Designing a minibinder for ribosomal RNA small subunit methyltransferase G

The target, from Betaproteobacteria: MNVRAVQRRRGGAPAARTTPRDEATPQALQAQAPQLAAGIAALGLALDAERQQALIDFLLLLAKWNRTYNLTALSAAEEMLTHHLLDALAVLPHLGVARRIIDVGSGAGVPAIPIAIARPDVQVVSVDTVDKKIAFQRQARIELKLHNLELQCARVETLRLAGADIVIARAFAELAEFVSVAGHLAAPGGALLAMKGTYPQQEIEALPPGWRLERSLRLSVPGLNAERHLIWLRKN

The 78-residue starting binder: MSEIDYSKYVKRLVEKWREEGNEELADELEEAAEKYKGLPDDELMILLMSLLIDNPEFKEEFFEEVPEVKEKWEKLME

A model of the two together, with the target as the first chain:
Amino acid sequence: MNVRAVQRRRGGAPAARTTPRDEATPQALQAQAPQLAAGIAALGLALDAERQQALIDFLLLLAKWNRTYNLTALSAAEEMLTHHLLDALAVLPHLGVARRIIDVGSGAGVPAIPIAIARPDVQVVSVDTVDKKIAFQRQARIELKLHNLELQCARVETLRLAGADIVIARAFAELAEFVSVAGHLAAPGGALLAMKGTYPQQEIEALPPGWRLERSLRLSVPGLNAERHLIWLRKN
Amino acid sequence: MSEIDYSKYVKRLVEKWREEGNEELADELEEAAEKYKGLPDDELMILLMSLLIDNPEFKEEFFEEVPEVKEKWEKLME
Repeated sequence: MNVRAVQRRRGGAPAARTTPRDEATPQALQAQAPQLAAGIAALGLALDAERQQALIDFLLLLAKWNRTYNLTALSAAEEMLTHHLLDALAVLPHLGVARRIIDVGSGAGVPAIPIAIARPDVQVVSVDTVDKKIAFQRQARIELKLHNLELQCARVETLRLAGADIVIARAFAELAEFVSVAGHLAAPGGALLAMKGTYPQQEIEALPPGWRLERSLRLSVPGLNAERHLIWLRKN
Repeated sequence: MSEIDYSKYVKRLVEKWREEGNEELADELEEAAEKYKGLPDDELMILLMSLLIDNPEFKEEFFEEVPEVKEKWEKLME
């Protein structure tokens, strides 16, 4: 960016590694803004321009950190839009009156950070064990001014937090493990919400005693040519 | 760590870069530090790491001026 002109010519530095083809450059990510706006509209959401830019800024920051710390395997701008933003935003219409959400195994902050951006009225706790992922989310919280985002670098099963209306997870664990390690984080009357690709019939059948499927919903995620399902689990 | 004054390190890096003629980098650090104003010093560490990610050619300078940045950087690479 800004530098001595000489420093800009220091090719071969470790941080100047060849990126995968289709790497999410700042220009490529900013160019996703029309597709983000279209996806938001397709989801029936009303997010103003400031929030839409904050979502793009989240991806810009993620791509920046990803060049050094490998926070996510996704490196193409289009894939980051669909898998990190639209996939998360598709959950918003289905959060009901939830006022406190805990995202377990949040990774690079998905869905926690998109939810925190889109719903400043909801308290979001993001939990992951991996130091570099939480460090990234800390910068995102500061840069995007996410006053409703709390971060925990910890194993889920050891956390003692105020109970949440929804405990959400994406790509965290099979359902039986999810309820076993994270069930204690749900408030009385709260639910665990698993974001799944294909419908997890076998996992549902394997739920331990004391947990039941409340409902499931197949999502249509704009720009994503793959199945997505939301699975609500409740304690009996 | 509570014993580390990261705001002092920000001031030292700005001063050093201006002395070296890196006015744009110094200005960038000062501008970014305003966003972190009033935050705990360990969040100022995140600022310094963020700038290092953007300016890897200054990595040795960052590490010389703020040895704690080197330690954190390497730990996150593990």

The site is a helical surface formed by target residues K64, W65, R67, T68, Y69, D131, K132, A135, R138, Q139, R141, I142 and E143. All structures and outcomes here are model predictions, and experiments could disagree. Each variant is built on and compared with the working design, the best so far.

1. Q: Binder M49, in helix 3, rests against target Y69. Is M49A predicted to be the better binder? A: No, predicted far worse, with no reliable pose. Alanine probably leaves too little side chain to cover the tyrosine ring.

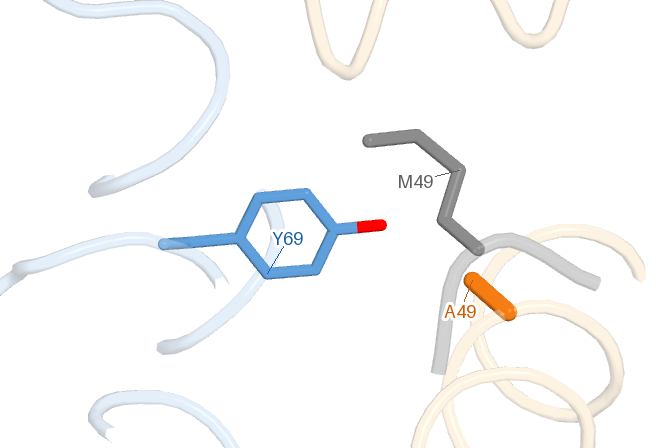
M49A beside target Y69, with the old side chain gray, the new one orange and target residues blue. These views use one predicted model apiece and draw its polar contacts as dashes; the text follows the consensus of the predictions, so the two can differ.

2. Q: Binder E24, in helix 2, has no lasting target contact, while loop residue D54 forms a salt bridge with target K64. Does E24D/D54F make predicted binding worse or better? A: Much worse, most likely, and no dependable pose emerges. Losing the charge pair is a plausible cause, though neither substitution is tried alone.

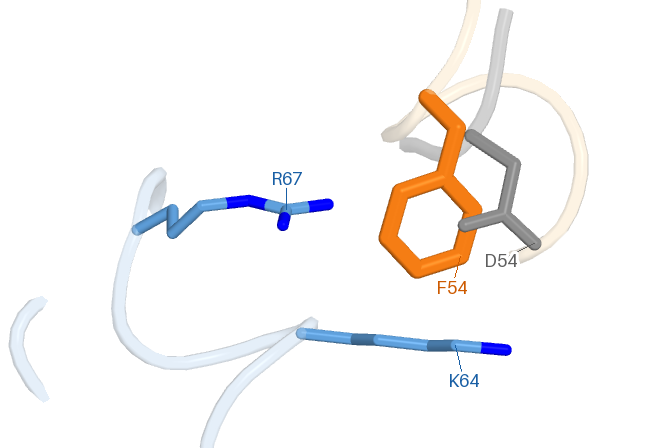
D54F with target K64 and R67.

3. Q: Binder I53, in helix 3, lies against target K64, W65 and Y69. In what direction, if any, would I53D move predicted binding? A: Sharply upward, and I53D joins the working design. D53 hydrogen-bonds to Y69 while still leaning on it, which suggests this spot rewards a polar partner. The pose also shifts: binder D42 pairs with target R138, L47 reaches Q139, and I46 trades Q139 for W65. Binder K35 and M49 let go of E143 and Y69, respectively.

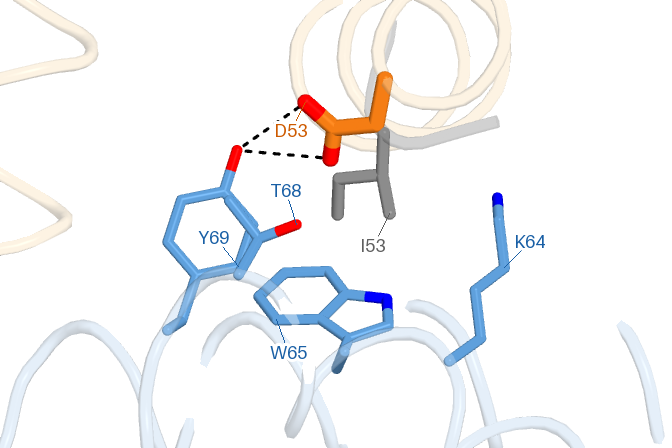
I53D with target K64, W65, T68 and Y69.

4. Q: Binder Y36, in helix 2, covers target I142. Where do the predictions sort Y36H: stronger binder, weaker binder or no change? A: Much weaker binder. Histidine only grazes I142, and binder S50 loses a hydrogen bond to target K64. The smaller, more polar ring seems a poor cover for isoleucine.

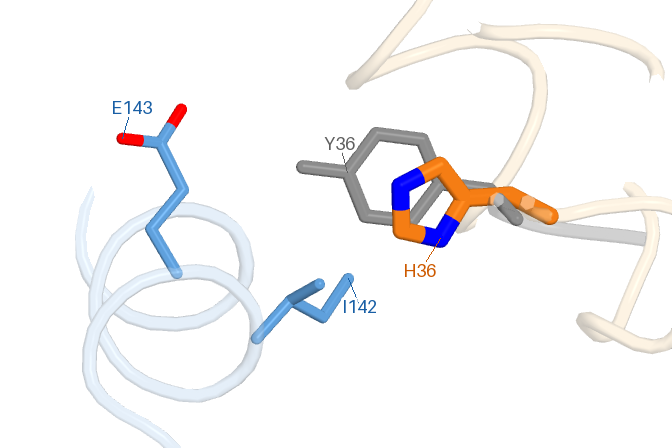
Y36H with target I142 and E143.

5. Q: Binder L47, in helix 3, sits against target Q139 and I142. Is L47T predicted to bind better? A: No, predicted far worse. Threonine hydrogen-bonds to Q139 but leaves I142. Binder S50 loses hydrogen bonds to K64 and Q139, and D42 loses its salt bridge. The new polar contact apparently cannot repay those losses.

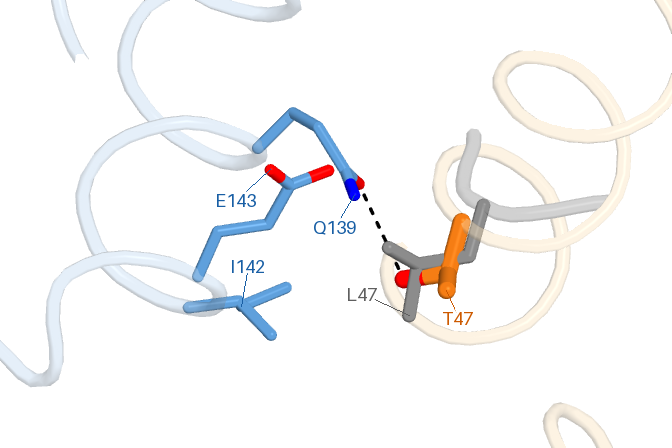
L47T with target Q139, I142 and E143.

6. Q: Binder Y36 and loop residue L39 both touch target I142. Is binding expected to get worse or better with Y36M/L39V? A: Far worse, most likely, with no convincing placement. Both replacements are hydrophobic, so size and shape may matter around I142, although their effects cannot be separated.

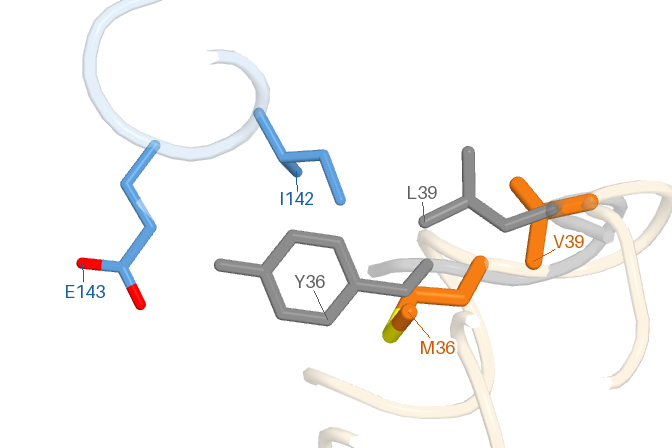
Y36M/L39V laid onto the earlier pose, with target I142 and E143.

7. Q: In helix 3, binder D42 pairs with target R138, and I46 nestles against W65, A135 and R138. Which way, if any, would D42W/I46W move predicted binding? A: Steeply downward, leaving no trustworthy pose. Lost charge, crowding by the bulky rings, or both could be responsible.

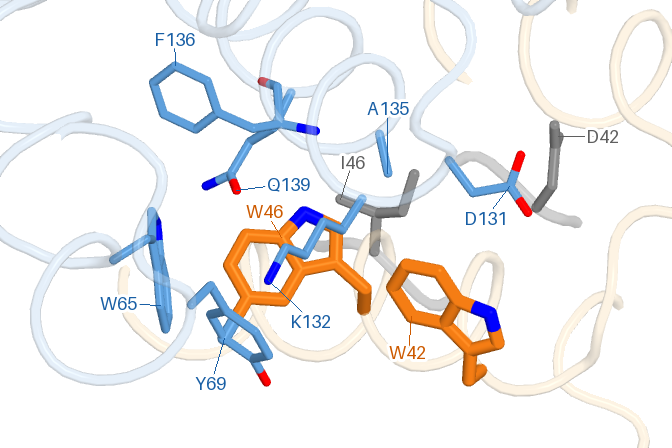
D42W/I46W with target W65, Y69, D131, K132, A135, F136 and Q139.

8. Q: Binder E43, in helix 3, bridges to target R141 and touches R138 and I142. L76, in helix 5, contacts target D131 and A135 and shares a backbone hydrogen bond with K132. Is E43D/L76M predicted to be stronger, weaker or unchanged? A: Essentially unchanged, so the working design stays. M76 keeps leucine's contacts, while D43 pairs with R138 instead of R141 and D42 loses its bridge. Preserving charge and hydrophobic character may explain the tolerance.

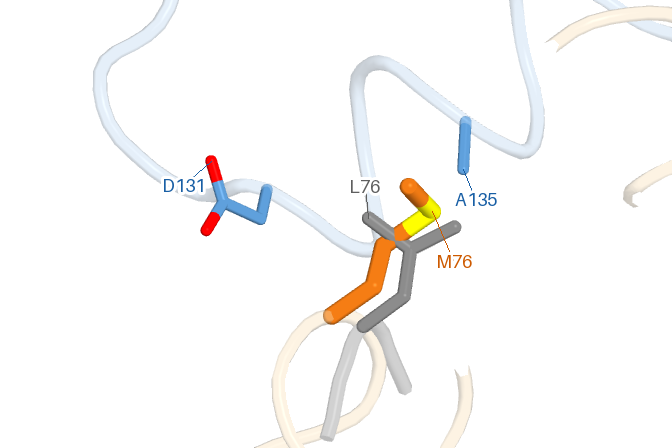
L76M with target D131 and A135.

9. Q: Binder L47 touches target Q139 and I142, while S50, also in helix 3, hydrogen-bonds to K64 and Q139. Is L47I/S50G the better predicted binder? A: No, predicted far worse. Isoleucine keeps the same partners, but glycine retains only the backbone bond to K64. The missing hydroxyl and glycine's tendency to loosen helices are suspects, though L47I may contribute.

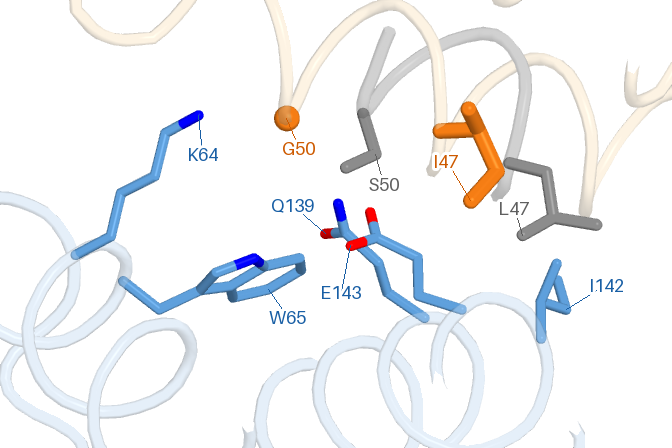
L47I/S50G with target K64, W65, Q139, I142 and E143.

10. Q: Binder S50 reaches target K64 and Q139 with its hydroxyl. Does S50A alone make predicted binding worse or better? A: Worse, most likely. Alanine keeps the backbone bond and touches target W65, but the side-chain hydrogen bonds vanish, as do the salt bridges from binder D42 and E43. Since alanine suits helices, the hydroxyl itself probably matters.

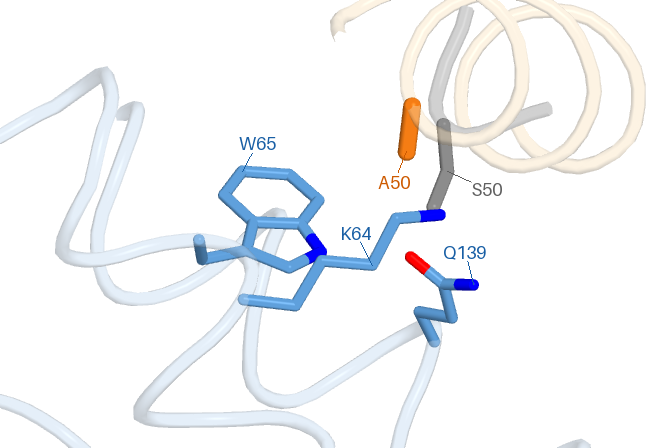
S50A with target K64, W65 and Q139.

11. Q: Binder L76 rests on target D131 and A135, its backbone bonded to K132. In what direction, if any, would L76N move predicted binding? A: Far downward, with no reliable pose. Methionine is tolerated here alongside E43D, so asparagine is probably too short and polar for this patch.

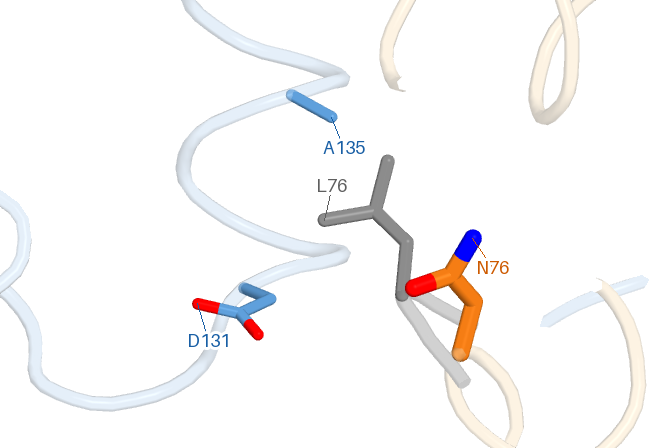
L76N with target D131 and A135.

12. Q: Binder E43 forms a salt bridge with target R141 and lies against R138 and I142. Which predicted bin takes E43Q: stronger, weaker or no change? A: Much weaker, and the binder finds no credible placement. Glutamine is nearly glutamate's shape but neutral, which points to a need for negative charge beside these arginines.

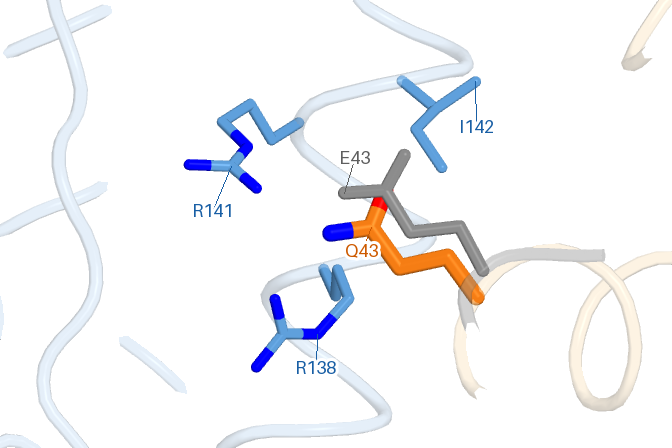
E43Q laid onto the earlier pose, with target R138, R141 and I142.

13. Q: Binder I46 contacts target W65, A135 and R138, and M77, in helix 5, contacts W65, Y69 and K132. Is I46L/M77K predicted to bind better? A: No, predicted far worse, without a dependable pose. Lysine would bring positive charge near K132, and leucine branches differently from isoleucine; either could spoil the fit.

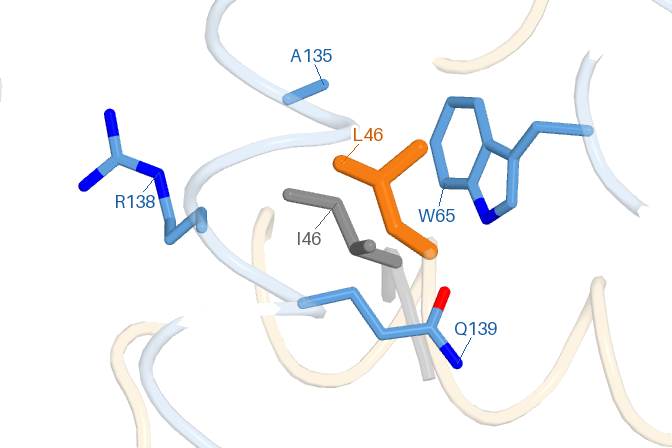
I46L laid onto the earlier pose, with target W65, A135, R138 and Q139.

14. Q: Binder D42 pairs with target R138, and S50 hydrogen-bonds to K64 and Q139. Is binding expected to get worse or better with D42E/S50T? A: Better, most likely, and both substitutions enter the working design. E42 keeps the salt bridge. T50 keeps the Q139 bond and the backbone bond to K64, loses the side-chain bond to K64, and adds contact with W65. Binder I46 regains Q139, while W73 loses a hydrogen bond to target Y69. Glutamate's reach or threonine's extra methyl may help, but the credit cannot be divided.

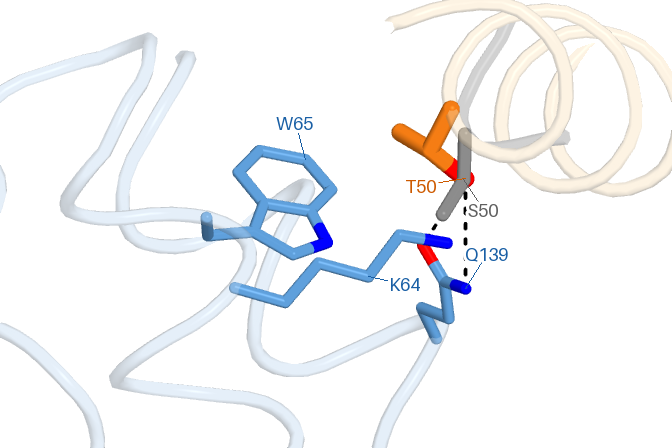
S50T with target K64, W65 and Q139.

15. Q: Binder Y36 covers target I142, and L76 meets D131, K132 and A135. Which way, if any, would Y36K/L76Q move predicted binding? A: Sharply downward, with no convincing pose. Both substitutions put polar groups where the binder meets nonpolar side chains, so either could be the cause.

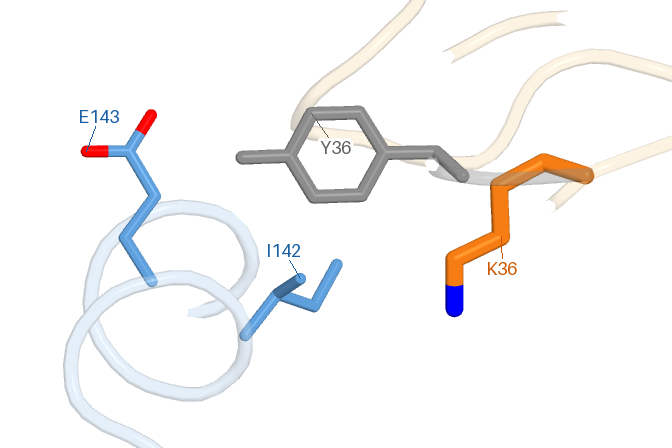
Y36K laid onto the earlier pose, with target I142 and E143.

16. Q: Binder I46 touches target W65, A135, R138 and Q139, while L47 touches Q139, I142 and E143. Do the predictions sort I46L/L47I as stronger, weaker or unchanged? A: Much weaker. The pose shifts, taking L46 to W65, Y69 and K132, and I47 to W65 and Q139. Binder K35 and Y36 gain polar contacts, but the E42–R138 and E43–R141 salt bridges break. Only branching has changed, so precise shape appears to matter.

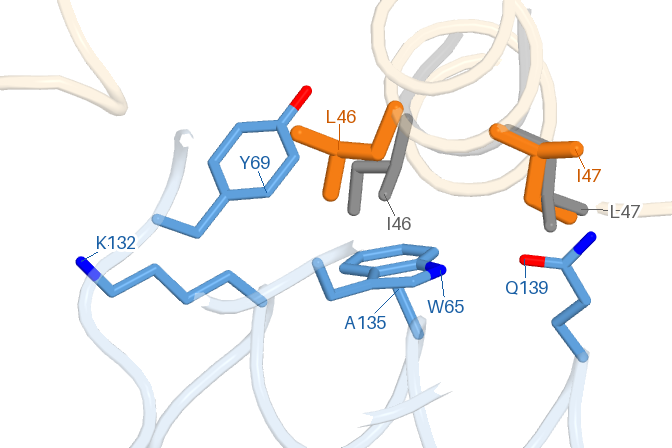
I46L/L47I with target W65, Y69, K132, A135 and Q139, the old binder laid onto the new pose.

17. Q: Binder I46 and L76 both border target A135, among their other contacts. Is I46L/L76Y the better predicted binder? A: No, predicted far worse, with no trustworthy placement. Tyrosine may be too bulky. Every variant carrying I46L fares badly, though always with another substitution beside it.

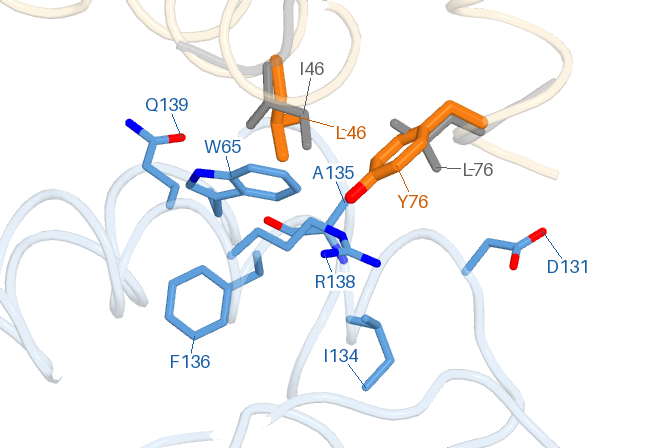
I46L/L76Y laid onto the earlier pose, with target W65, D131, I134, A135, F136, R138 and Q139.

18. Q: Binder Y36 lies on target I142. Does Y36K alone make predicted binding worse or better? A: Far worse, most likely, again with no reliable pose. Y36K is therefore damaging even without L76Q. Together with the histidine and methionine variants, this suggests that I142 prefers a broad aromatic cover.

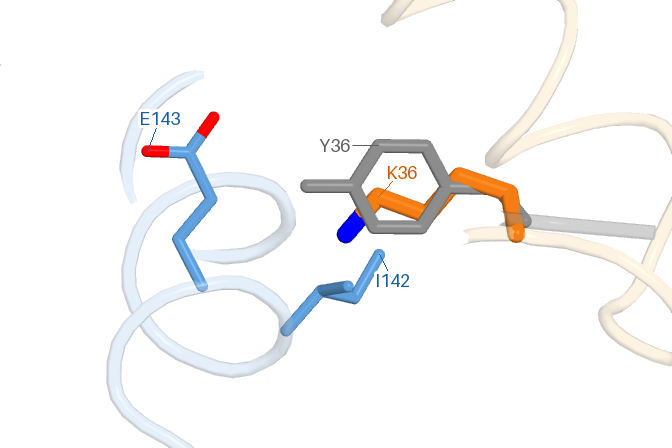
Y36K laid onto the earlier pose, with target I142 and E143.

The best design carries D42E/S50T/I53D and is predicted to bind far better than the start, with a confidently modelled interface: MSEIDYSKYVKRLVEKWREEGNEELADELEEAAEKYKGLPDEELMILLMTLLDDNPEFKEEFFEEVPEVKEKWEKLME

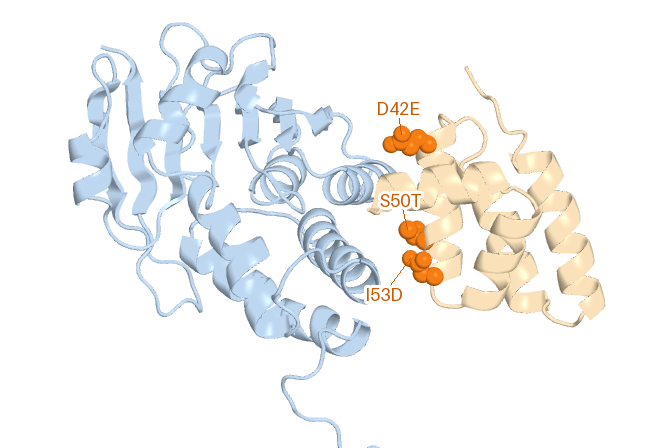
The final complex, with the target pale blue, the binder pale orange and side chains that differ from the start as orange spheres.

For this target, the predictions favor a hydrophobic contact surface edged with acids. Binder Y36, L39 and L47 gather around target I142, I46 spans W65 and A135, L76 rests on D131 and A135, and M77 meets W65, Y69 and K132. These positions appear to need closely fitting, largely nonpolar side chains, with tyrosine preferred at 36.

On the polar side, the predictions favor acids at binder 42 and 43 facing target R138 and R141, a small hydroxyl-bearing residue at 50 for Q139, and aspartate at 53 for Y69. Binder D54 pairs with target R67, while K59 and W73 also meet Y69. The changes to avoid are neutralizing 43, removing the hydroxyl at 50, trimming M49 to alanine (tried only in the starting pose), and putting smaller polar or charged residues at 36, 47 or 76. Added bulk or altered branching at 46 also looks risky, though that evidence comes only from paired substitutions.